Redesigning a nanobody against 3-oxoacyl-ACP reductase

The target is 3-oxoacyl-ACP reductase from Hyphomicrobiales: MDSASSFNNKVVLITGAARGIGKATAIEFAKNNAKVIAVSRTKNDLLELQSQFPKNIEVWNFDITGDEFFAKMESLDRLDICINNAGVNKPKLIEDVDDATLDLMLDLNIRATFRTSKIAVKLMKKINQGVIINVTSQMGHVGSPSRTVYCLTKHAVEGLTKALAVEVAPSNIRVCSIAPTFADTPMTKPMFKDENFKNFVYGMIPMQKLVDVQDIVDGILYLCSPKAKMITGTSLLIDGGWTAH

The starting nanobody, numbered sequentially along its chain, is: QVQLVESGGGLVQAGDSLRLSCAASGRVFNLIGEGWFRQALGKEREFVAVIDKKDGKTYYTDSVKGRFTISRDNAKNTVYLQMNSLKPEDTAVYYCARLAWEDEDDSGLRSLSIYWGQGTQVTVSS

Backbone model:
């Protein structure tokens, strides 16, 4: 079974591509013969990623809130898939949130996502096709203490997802979000062998497992594939059932 | 800055009791619980007990149920482990822990993080 050509010659732009979900997504698209534009502020991580897929991954070392990034994006000949994955969370109680922290999160999580999507739509309208995926969070659907700004920004992007999807559907452009939650780590994984500790930790997760990065990547690639051609304006929660409970 | 300071360890005889204390300072956002782990010589650190921050429910590893009791004094920001009917196999370094869901980098995922104390030795002789 080999789907290596599923995204052959598709141009895929991914923000926040240096680590985590963004990096894993870039790798998977490259394995499927896409042309990946990996965007991040951390040059060395991007160069390491590119070295693994030198023919498929082009690195863009930019701050995605900066005009230089948007100018380069506007110069693209085509864009097939845009993954808005970059974001930041600075957890604080509401009384401790200063204006600089608020502005940082609004600028990166909301403004940069909106501006990137605006340019992506222009490029996608030229070829009458495209997919925009907004990586949000469970926090785009629920609240959490110390996460007032983060929840605000992720809810805003869920709203953007719905409005933009309806607006650009006539141009054969789909817009979806993907909303991940908890992941395990190698350090904590052995502790879950104790059933009593596991019951304490997993009490809110119906599947009794944590999400891993590949679960999210598989969702992203599905939503970007032709098999998802009637899926737009929706959010795919990948949370083991947490949010439904 | 989070600091956890254990006290109350020592050398005791089988059948004796000890009370461990853990004084905590600093703020942990998204704290889900406070508890105790232990590590015997040459073994991996293992779960002992935890108290859920939200509702105060307590959880224990099977080998200590009925003998150990975890409790919390909110005014002193201190967690206790009352250890009764101690056995030689309870010999270990006991670590206080605070558990929280924390964000990983810019990925949008959260993972369980554990803040550890320095540990206090408990030795139970026959």
């Amino acid at each position: 079974m080999d789907s290596a050509s599923s995204f052959n010659n598709k141009v895929v732009l991914i923000t926040g591509a240096a680590r985590g979900i963004g990096k894993a997504t870039a790798i998977e698209f490259a394995k499927n013969n896409a042309k990946v534009i990996a965007v991040s502020r951390t040059k060395n991580d991007l160069l390491e990623l590119q070295s693994q897929f030198p023919k498929n991954i082009e690195v863009w070392n930019f701050d995605i809130t900066g005009d230089e990034f948007f100018a380069k994006m506007e110069s693209l000949d085509r864009l097939d898939i845009c993954i808005n994955n970059a974001g930041v969370n600075k957890p604080k109680l509401i009384e401790d949130v200063d204006d600089a922290t608020l502005d940082l999160m609004l600028d990166l999580n909301i403004r940069a996502t909106f501006r990137t999507s605006k340019i992506a739509v222009k490029l996608m309208k030229k070829i009458n096709q495209g997919v925009i995926i907004n990586v949000t969070s469970q926090m785009g659907h629920v609240g959490s203490p110390s996460r007032t700004v983060y929840c605000l920004t992720k809810h805003a992007v869920e709203g953007l997802t719905k409005a933009l999807a309806v607006e650009v559907a006539p141009s054969n452009i789909r817009v979806c979000s993907i909303a991940p939650t908890f992941a395990d780590t190698p350090m904590t994984k052995p502790m879950f062998k104790d059933e009593n500790f596991k019951n304490f930790v997993y009490g809110m997760i119906p599947m009794q497992k944590l999400v891993d990065v590949q679960d999210i990547v598989d969702g992203i690639l599905y939503l970007c594939s032709p098999k998802a051609k009637m899926i737009t304006g929706t959010s795919l929660l990948i949370d083991g059932g947490w949010t439904a409970h | 800055q989070v600091q956890l300071v254990e006290s109350g360890g020592g050398l005791v005889q089988a059948g004796d009791s000890l009370r461990l204390s853990c004084a905590a300072s600093g703020r942990v956002f998204n704290l889900i619980g406070e508890g105790w782990f232990r590590q015997a010589l040459g073994k991996e650190r293992e779960f002992v007990a935890v108290i859920d921050k939200k509702d105060g429910k307590t959880y224990y590893t099977d080998s200590v149920k009925g003998r150990f009791t975890i409790s919390r004094d909110n005014a002193k920001n201190t967690v206790y482990l009352q250890m009764n009917s101690l056995k030689p196999e309870d010999t270990a370094v006991y670590y206080c822990a605070r558990l929280a869901w924390e964000d990983e980098d810019d990925s949008g995922l959260r993972s369980l993080s554990i803040y550890w104390g320095q540990g206090t030795q408990v030795t139970v002789s026959s």

Nothing here is measured; every structure and outcome is a computed prediction.

Q: In the starting binder, our first reference, D52 in CDR2 rests on target F200, L99 in CDR3 rests on F197, and G108 grazes S137, Y150 and T181. Is the binder predicted to bind better with D52→N/L99→N/G108→N?

A: No, far worse, and no reliable pose emerges. A polar amide may be a poor replacement for leucine against F197, but the substitutions cannot be judged separately.

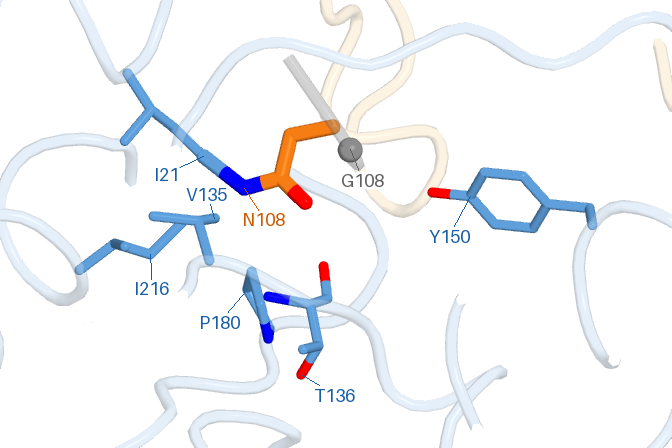
G108→N near target I21, V135, Y150 and P180, with old side chains gray, new ones orange and target residues blue. In every panel, a dashed line is a polar contact in that particular model; a bond that most other predictions lack is treated as absent in the text.

Q: Binder N30 in CDR1 brushes target S144, P145 and R147. Binder R110 in CDR3 lies against F182, hydrogen-bonds to A183 backbone to backbone, and sits near the like-charged R147. Any predicted binding penalty from N30→G/R110→G?

A: None; it is a large bonus, and this design becomes the reference. G30 skims target S146, and G110 keeps the A183 bond. Binder W101 gains a backbone hydrogen bond to R147 and contact with W242. Removing arginine's charge and bulk plausibly helps, though G30 may contribute.

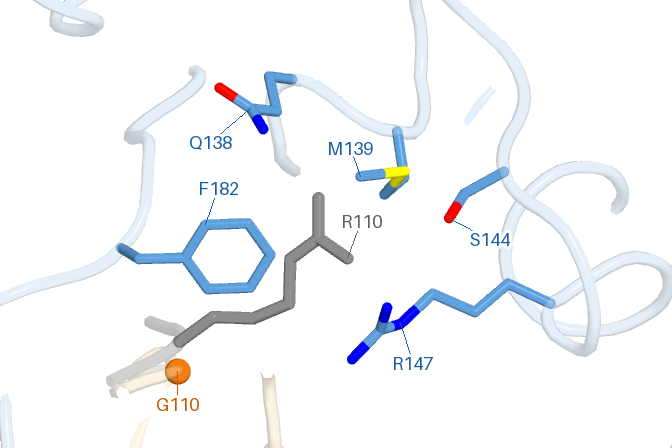
R110→G near target M139, R147 and F182.

Q: Binder D52 lies on target F200 and E102 just reaches R147, while D105 now touches V88 and forms a salt bridge with K90. Would a D52→L/E102→D/D105→W variant be expected to outcompete the reference?

A: No, it would plausibly lose by a wide margin. Its placement is too uncertain to read contacts, though tryptophan may be too bulky at 105.

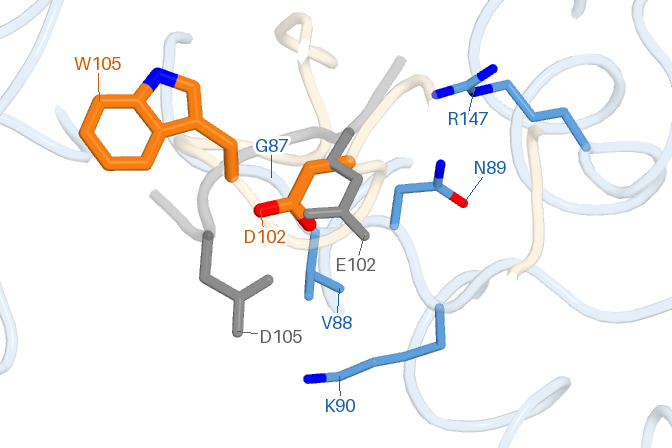
D105→W/E102→D laid onto the reference pose, near target V88, K90 and R147.

Q: Binder E34 in CDR1 has no lasting target contact, D105 meets target V88 and K90, and G110 bonds to A183. Could E34→M/D105→Y/G110→P cost the binder some predicted grip?

A: Yes, the modelled grip loosens greatly. M34 stays out of contact, Y105 shifts to target R19, and P110 adds F182 while keeping A183. Binder D106 trades its R41 salt bridge for R19 and loses a backbone bond to G87, suggesting a less favorable arrangement of CDR3.

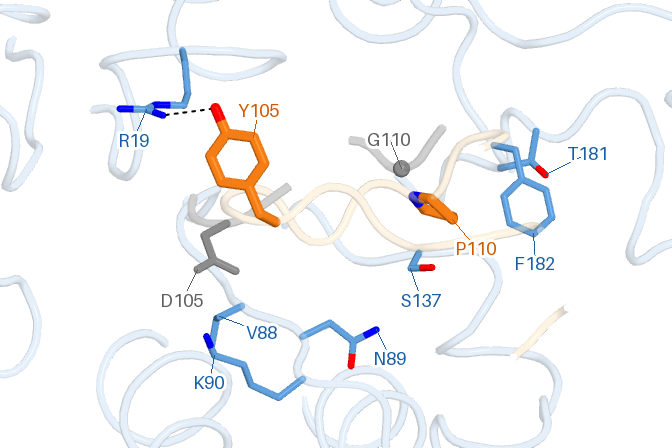
D105→Y/G110→P near target R19, V88, K90 and F182.

Q: Binder Y59 in CDR2 leans on target N199 and F200. Would Y59→F hurt the predicted grip?

A: No, binding should hold about steady, and the reference stays. F59 keeps both contacts, so the hydroxyl appears dispensable.

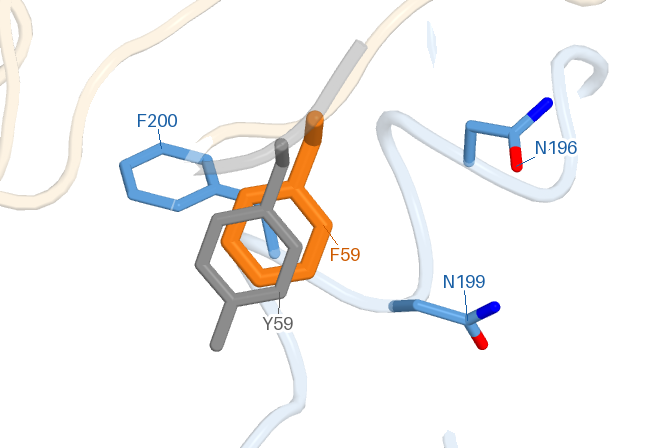
Y59→F beside target N196, N199 and F200.

Q: Binder D105 meets target V88 and K90, G108 skims I21, N85 and P180, and S111 brushes F182, A183 and T185. Is binding predicted to improve with D105→Y/G108→P/S111→K?

A: No, it comes out worse. Y105 keeps target V88 and hydrogen-bonds to R41, P108 meets V135, and K111 meets T185. However, the K90 salt bridge goes, as does binder S107's backbone bond to I21. The new contacts may come at the expense of the loop's fit.

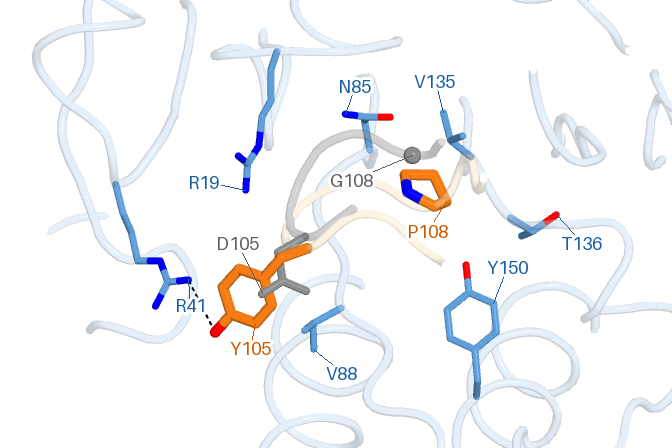
D105→Y/G108→P near target R41, V88 and V135.

Q: Binder D52 touches target F200, G108 lies loosely by I21, N85 and P180, and G110 bonds to A183. Any computed binding penalty from D52→E/G108→V/G110→P?

A: Yes, a large one. E52 retains target F200 and P110 adds F182, but V108 finds no stable partner, and binder D106 loses R41. Replacing both glycines may restrict the bends CDR3 needs.

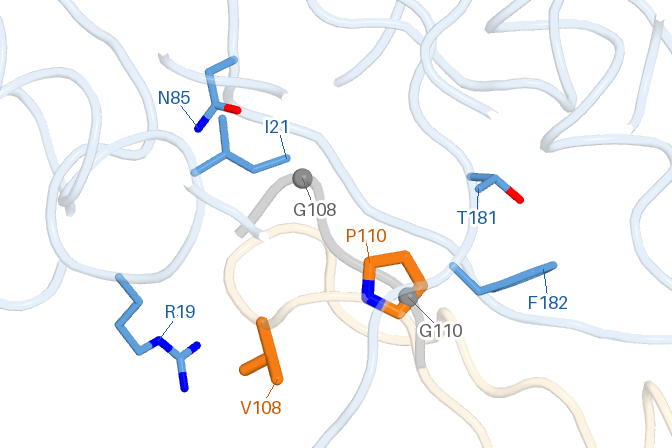
G110→P/G108→V near target I21, N85 and F182.

Q: Binder D105 contacts target V88 and K90, while L112 in CDR3 nestles against T188, F192 and V201. Would D105→E/L112→I be expected to outcompete the reference?

A: No, it would plausibly lose. E105 keeps the target K90 salt bridge but leaves V88, and I112 leaves F192. Both substitutions preserve chemical character, so shape probably matters at one site or both.

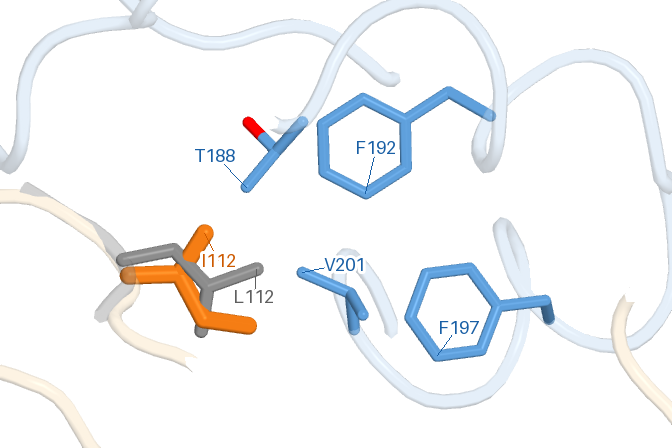
L112→I among target T188, F192, F197 and V201.

Q: Binder Y59 rests on target N199 and F200. Binder W101 in CDR3 sits among F182, V201, L210 and W242, its backbone bonded to R147. Could Y59→L/W101→I cost some predicted grip?

A: Yes, a great deal, and the binder has no dependable placement. Both aromatic rings go together, so either loss could be responsible.

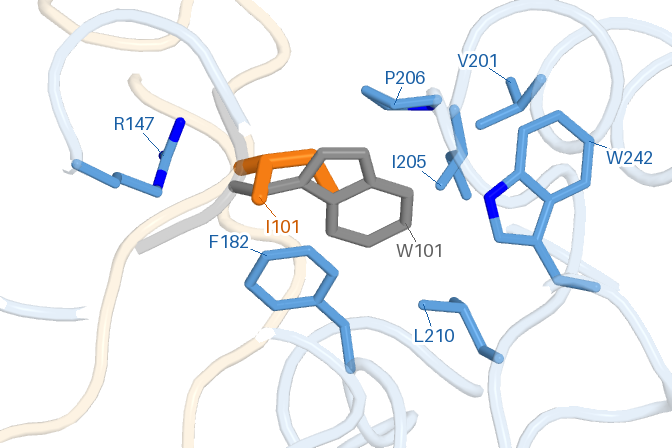
W101→I near target F182, V201, L210 and W242.

Q: Binder D105 lies against target V88 and pairs with K90. Would D105→Y alone hurt the modelled grip?

A: Yes, predicted binding weakens. Y105 keeps target V88 but cannot form the salt bridge, while binder W101 loses W242 and D106 loses R41. These wider losses suggest that the large ring disturbs the loop.

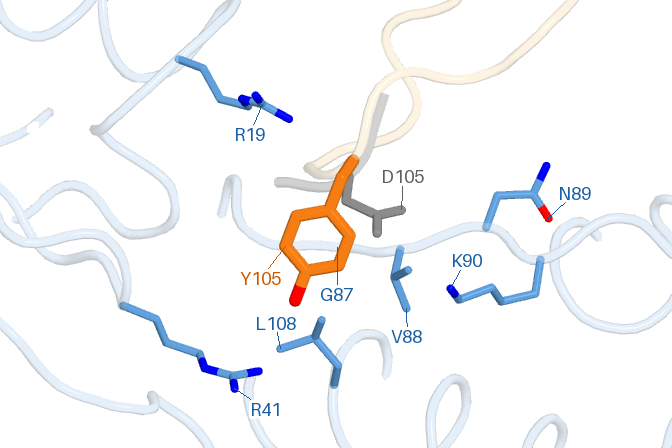
D105→Y near target R41, V88, N89 and K90.

Q: Binder G110 holds target A183 through its backbone. Is the binder predicted to bind better with G110→L?

A: No, worse. L110 keeps that bond and adds target F182, but binder D105 loses V88 and K90, and D106 loses R41. Leucine is uncharged, so arginine's charge may not be the whole story: this site seems to favor having no side chain.

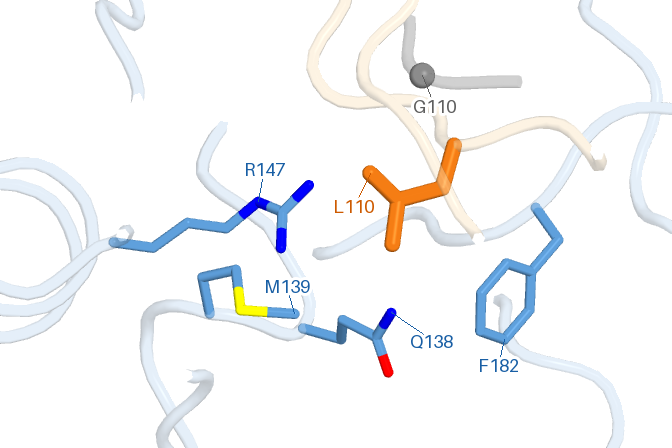
G110→L near target M139, R147 and F182.

Q: Binder R27 in CDR1 forms a salt bridge with target D96. Any predicted binding penalty from R27→P?

A: Essentially none, and no bonus either, so R27 stays. P27 makes no persistent contact, implying that the bridge contributes little, as is common for charge pairs exposed to water.

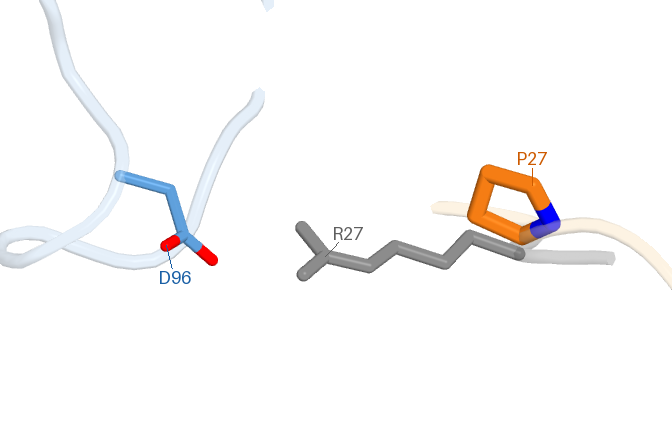
R27→P near target D96.

Q: Binder W101 bonds to target R147 and fits among F182, V201, L210 and W242. Would W101→H be expected to outcompete the reference?

A: No, it would plausibly lose heavily, and no trustworthy pose remains. Histidine is smaller and more polar, and probably cannot fill this hydrophobic pocket. The isoleucine design fits the same need for a broad, nonpolar ring.

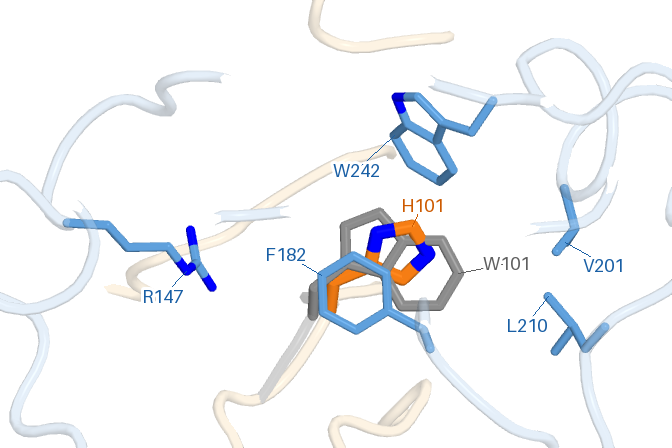
W101→H near target R147, F182, L210 and W242.

Q: Binder F29 in CDR1 touches target P91, K92 and S146, E102 grazes R147, and S111 skims F182, A183 and T185. Could F29→Y/E102→D/S111→Y cost some predicted grip?

A: No, the modelled grip tightens, and this design becomes the reference. Y29 keeps the old contacts, adds target L93 and hydrogen-bonds to D96. D102 lightly touches R147 and F182, and Y111 settles on T185. Either tyrosine could be helping, but no substitution is isolated.

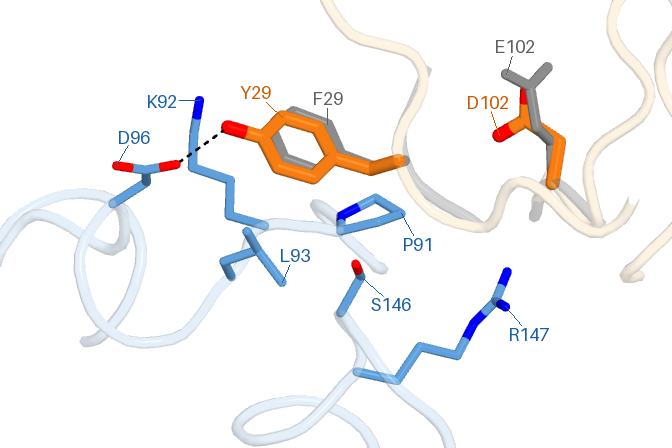
F29→Y/E102→D near target K92, L93, D96 and R147.

Q: Binder D52 touches target F200, Y59 touches N199 and F200, and S107 in CDR3 lies on R19 with a backbone bond to I21. Would D52→N/Y59→E/S107→H hurt the predicted grip?

A: Yes, it would weaken greatly. N52 and E59 still reach target F200, and H107 touches G16 and hydrogen-bonds to R19. But the N199 contact and I21 bond disappear, along with binder K65's bond to N196. Putting a charge in place of the ring beside F200 is one plausible cause.

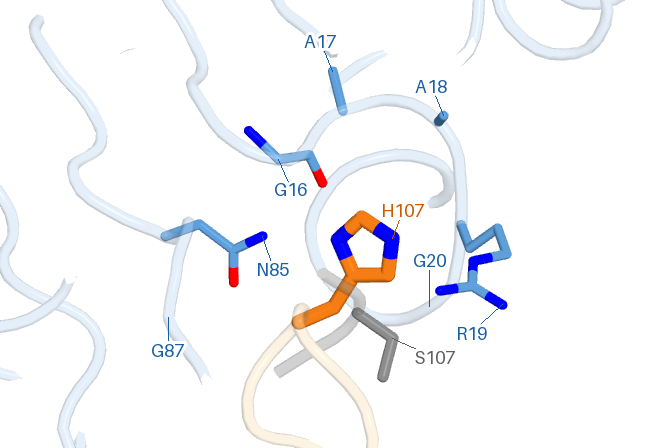
S107→H near target G16, R19 and G20.

Q: Binder D105 still touches target V88 and pairs with K90. Is the binder predicted to bind better with D105→G?

A: Yes, better, and the substitution is kept. G105 gives up both contacts and bonds to target N89 backbone to backbone. Binder D103 gains packing against R147 and F182, and E104 reaches P91, although Y29 loses L93 and D96. Glycine probably lets the loop settle closer, consistent with the poorer showing of every design with a larger residue here.

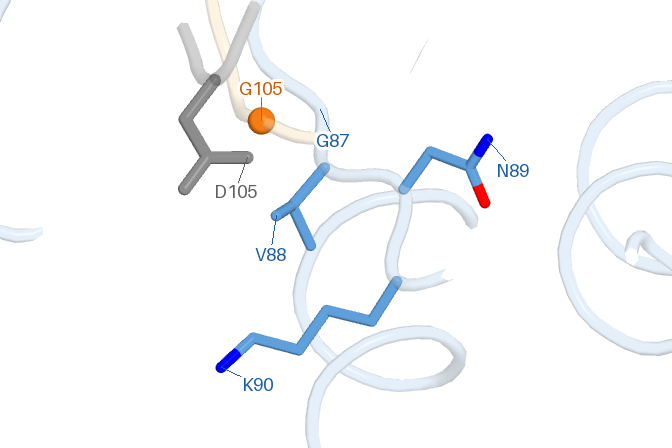
D105→G beside target V88, N89 and K90.

The best design carries F29→Y/N30→G/E102→D/D105→G/R110→G/S111→Y. It has a confidently modelled interface and is predicted to bind far better than the start.

Its sequence is: QVQLVESGGGLVQAGDSLRLSCAASGRVYGLIGEGWFRQALGKEREFVAVIDKKDGKTYYTDSVKGRFTISRDNAKNTVYLQMNSLKPEDTAVYYCARLAWDDEGDSGLGYLSIYWGQGTQVTVSS

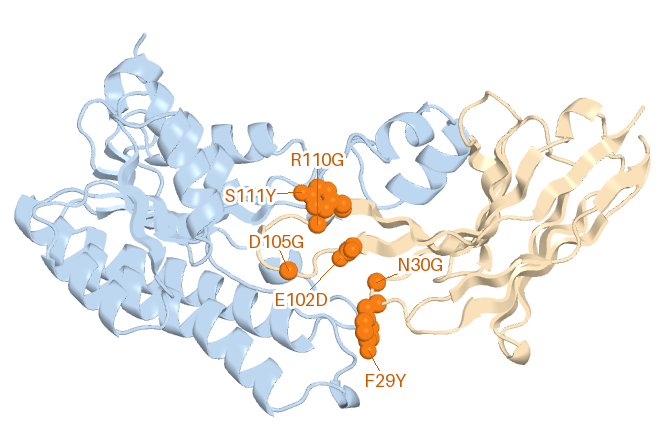
The final complex, with the target pale blue, the binder pale orange and substituted side chains as orange spheres.

So what does this target want? The predictions favor tryptophan at binder 101, in the pocket of target F182, V201, L210 and W242. Binder L112 covers F192 and V201, while F37, F47, L99, I114 and W116 cover the patch around M191 and F197. Tyrosine or phenylalanine suits binder 59, against F200. Untested framework residues 60 to 62 and 65 supply hydrogen bonds to target D194 and N196.

In CDR3, the predictions favor glycine at 105 and 110, with backbone bonds to target N89 and A183, and retain the salt bridges from binder D103 to R147 and D106 to R19. Y29, G30, D102 and Y111 are supported only in combination. The salt bridges from binder 27 and 105 appear expendable.

The predictions argue against shrinking W101 or putting bulk at 105 or 110. Every design altering D52 or G108 also fares worse, though always with other substitutions present. Above all, they favor judging a side chain by how the whole loop fits, because a new local contact often accompanies losses nearby.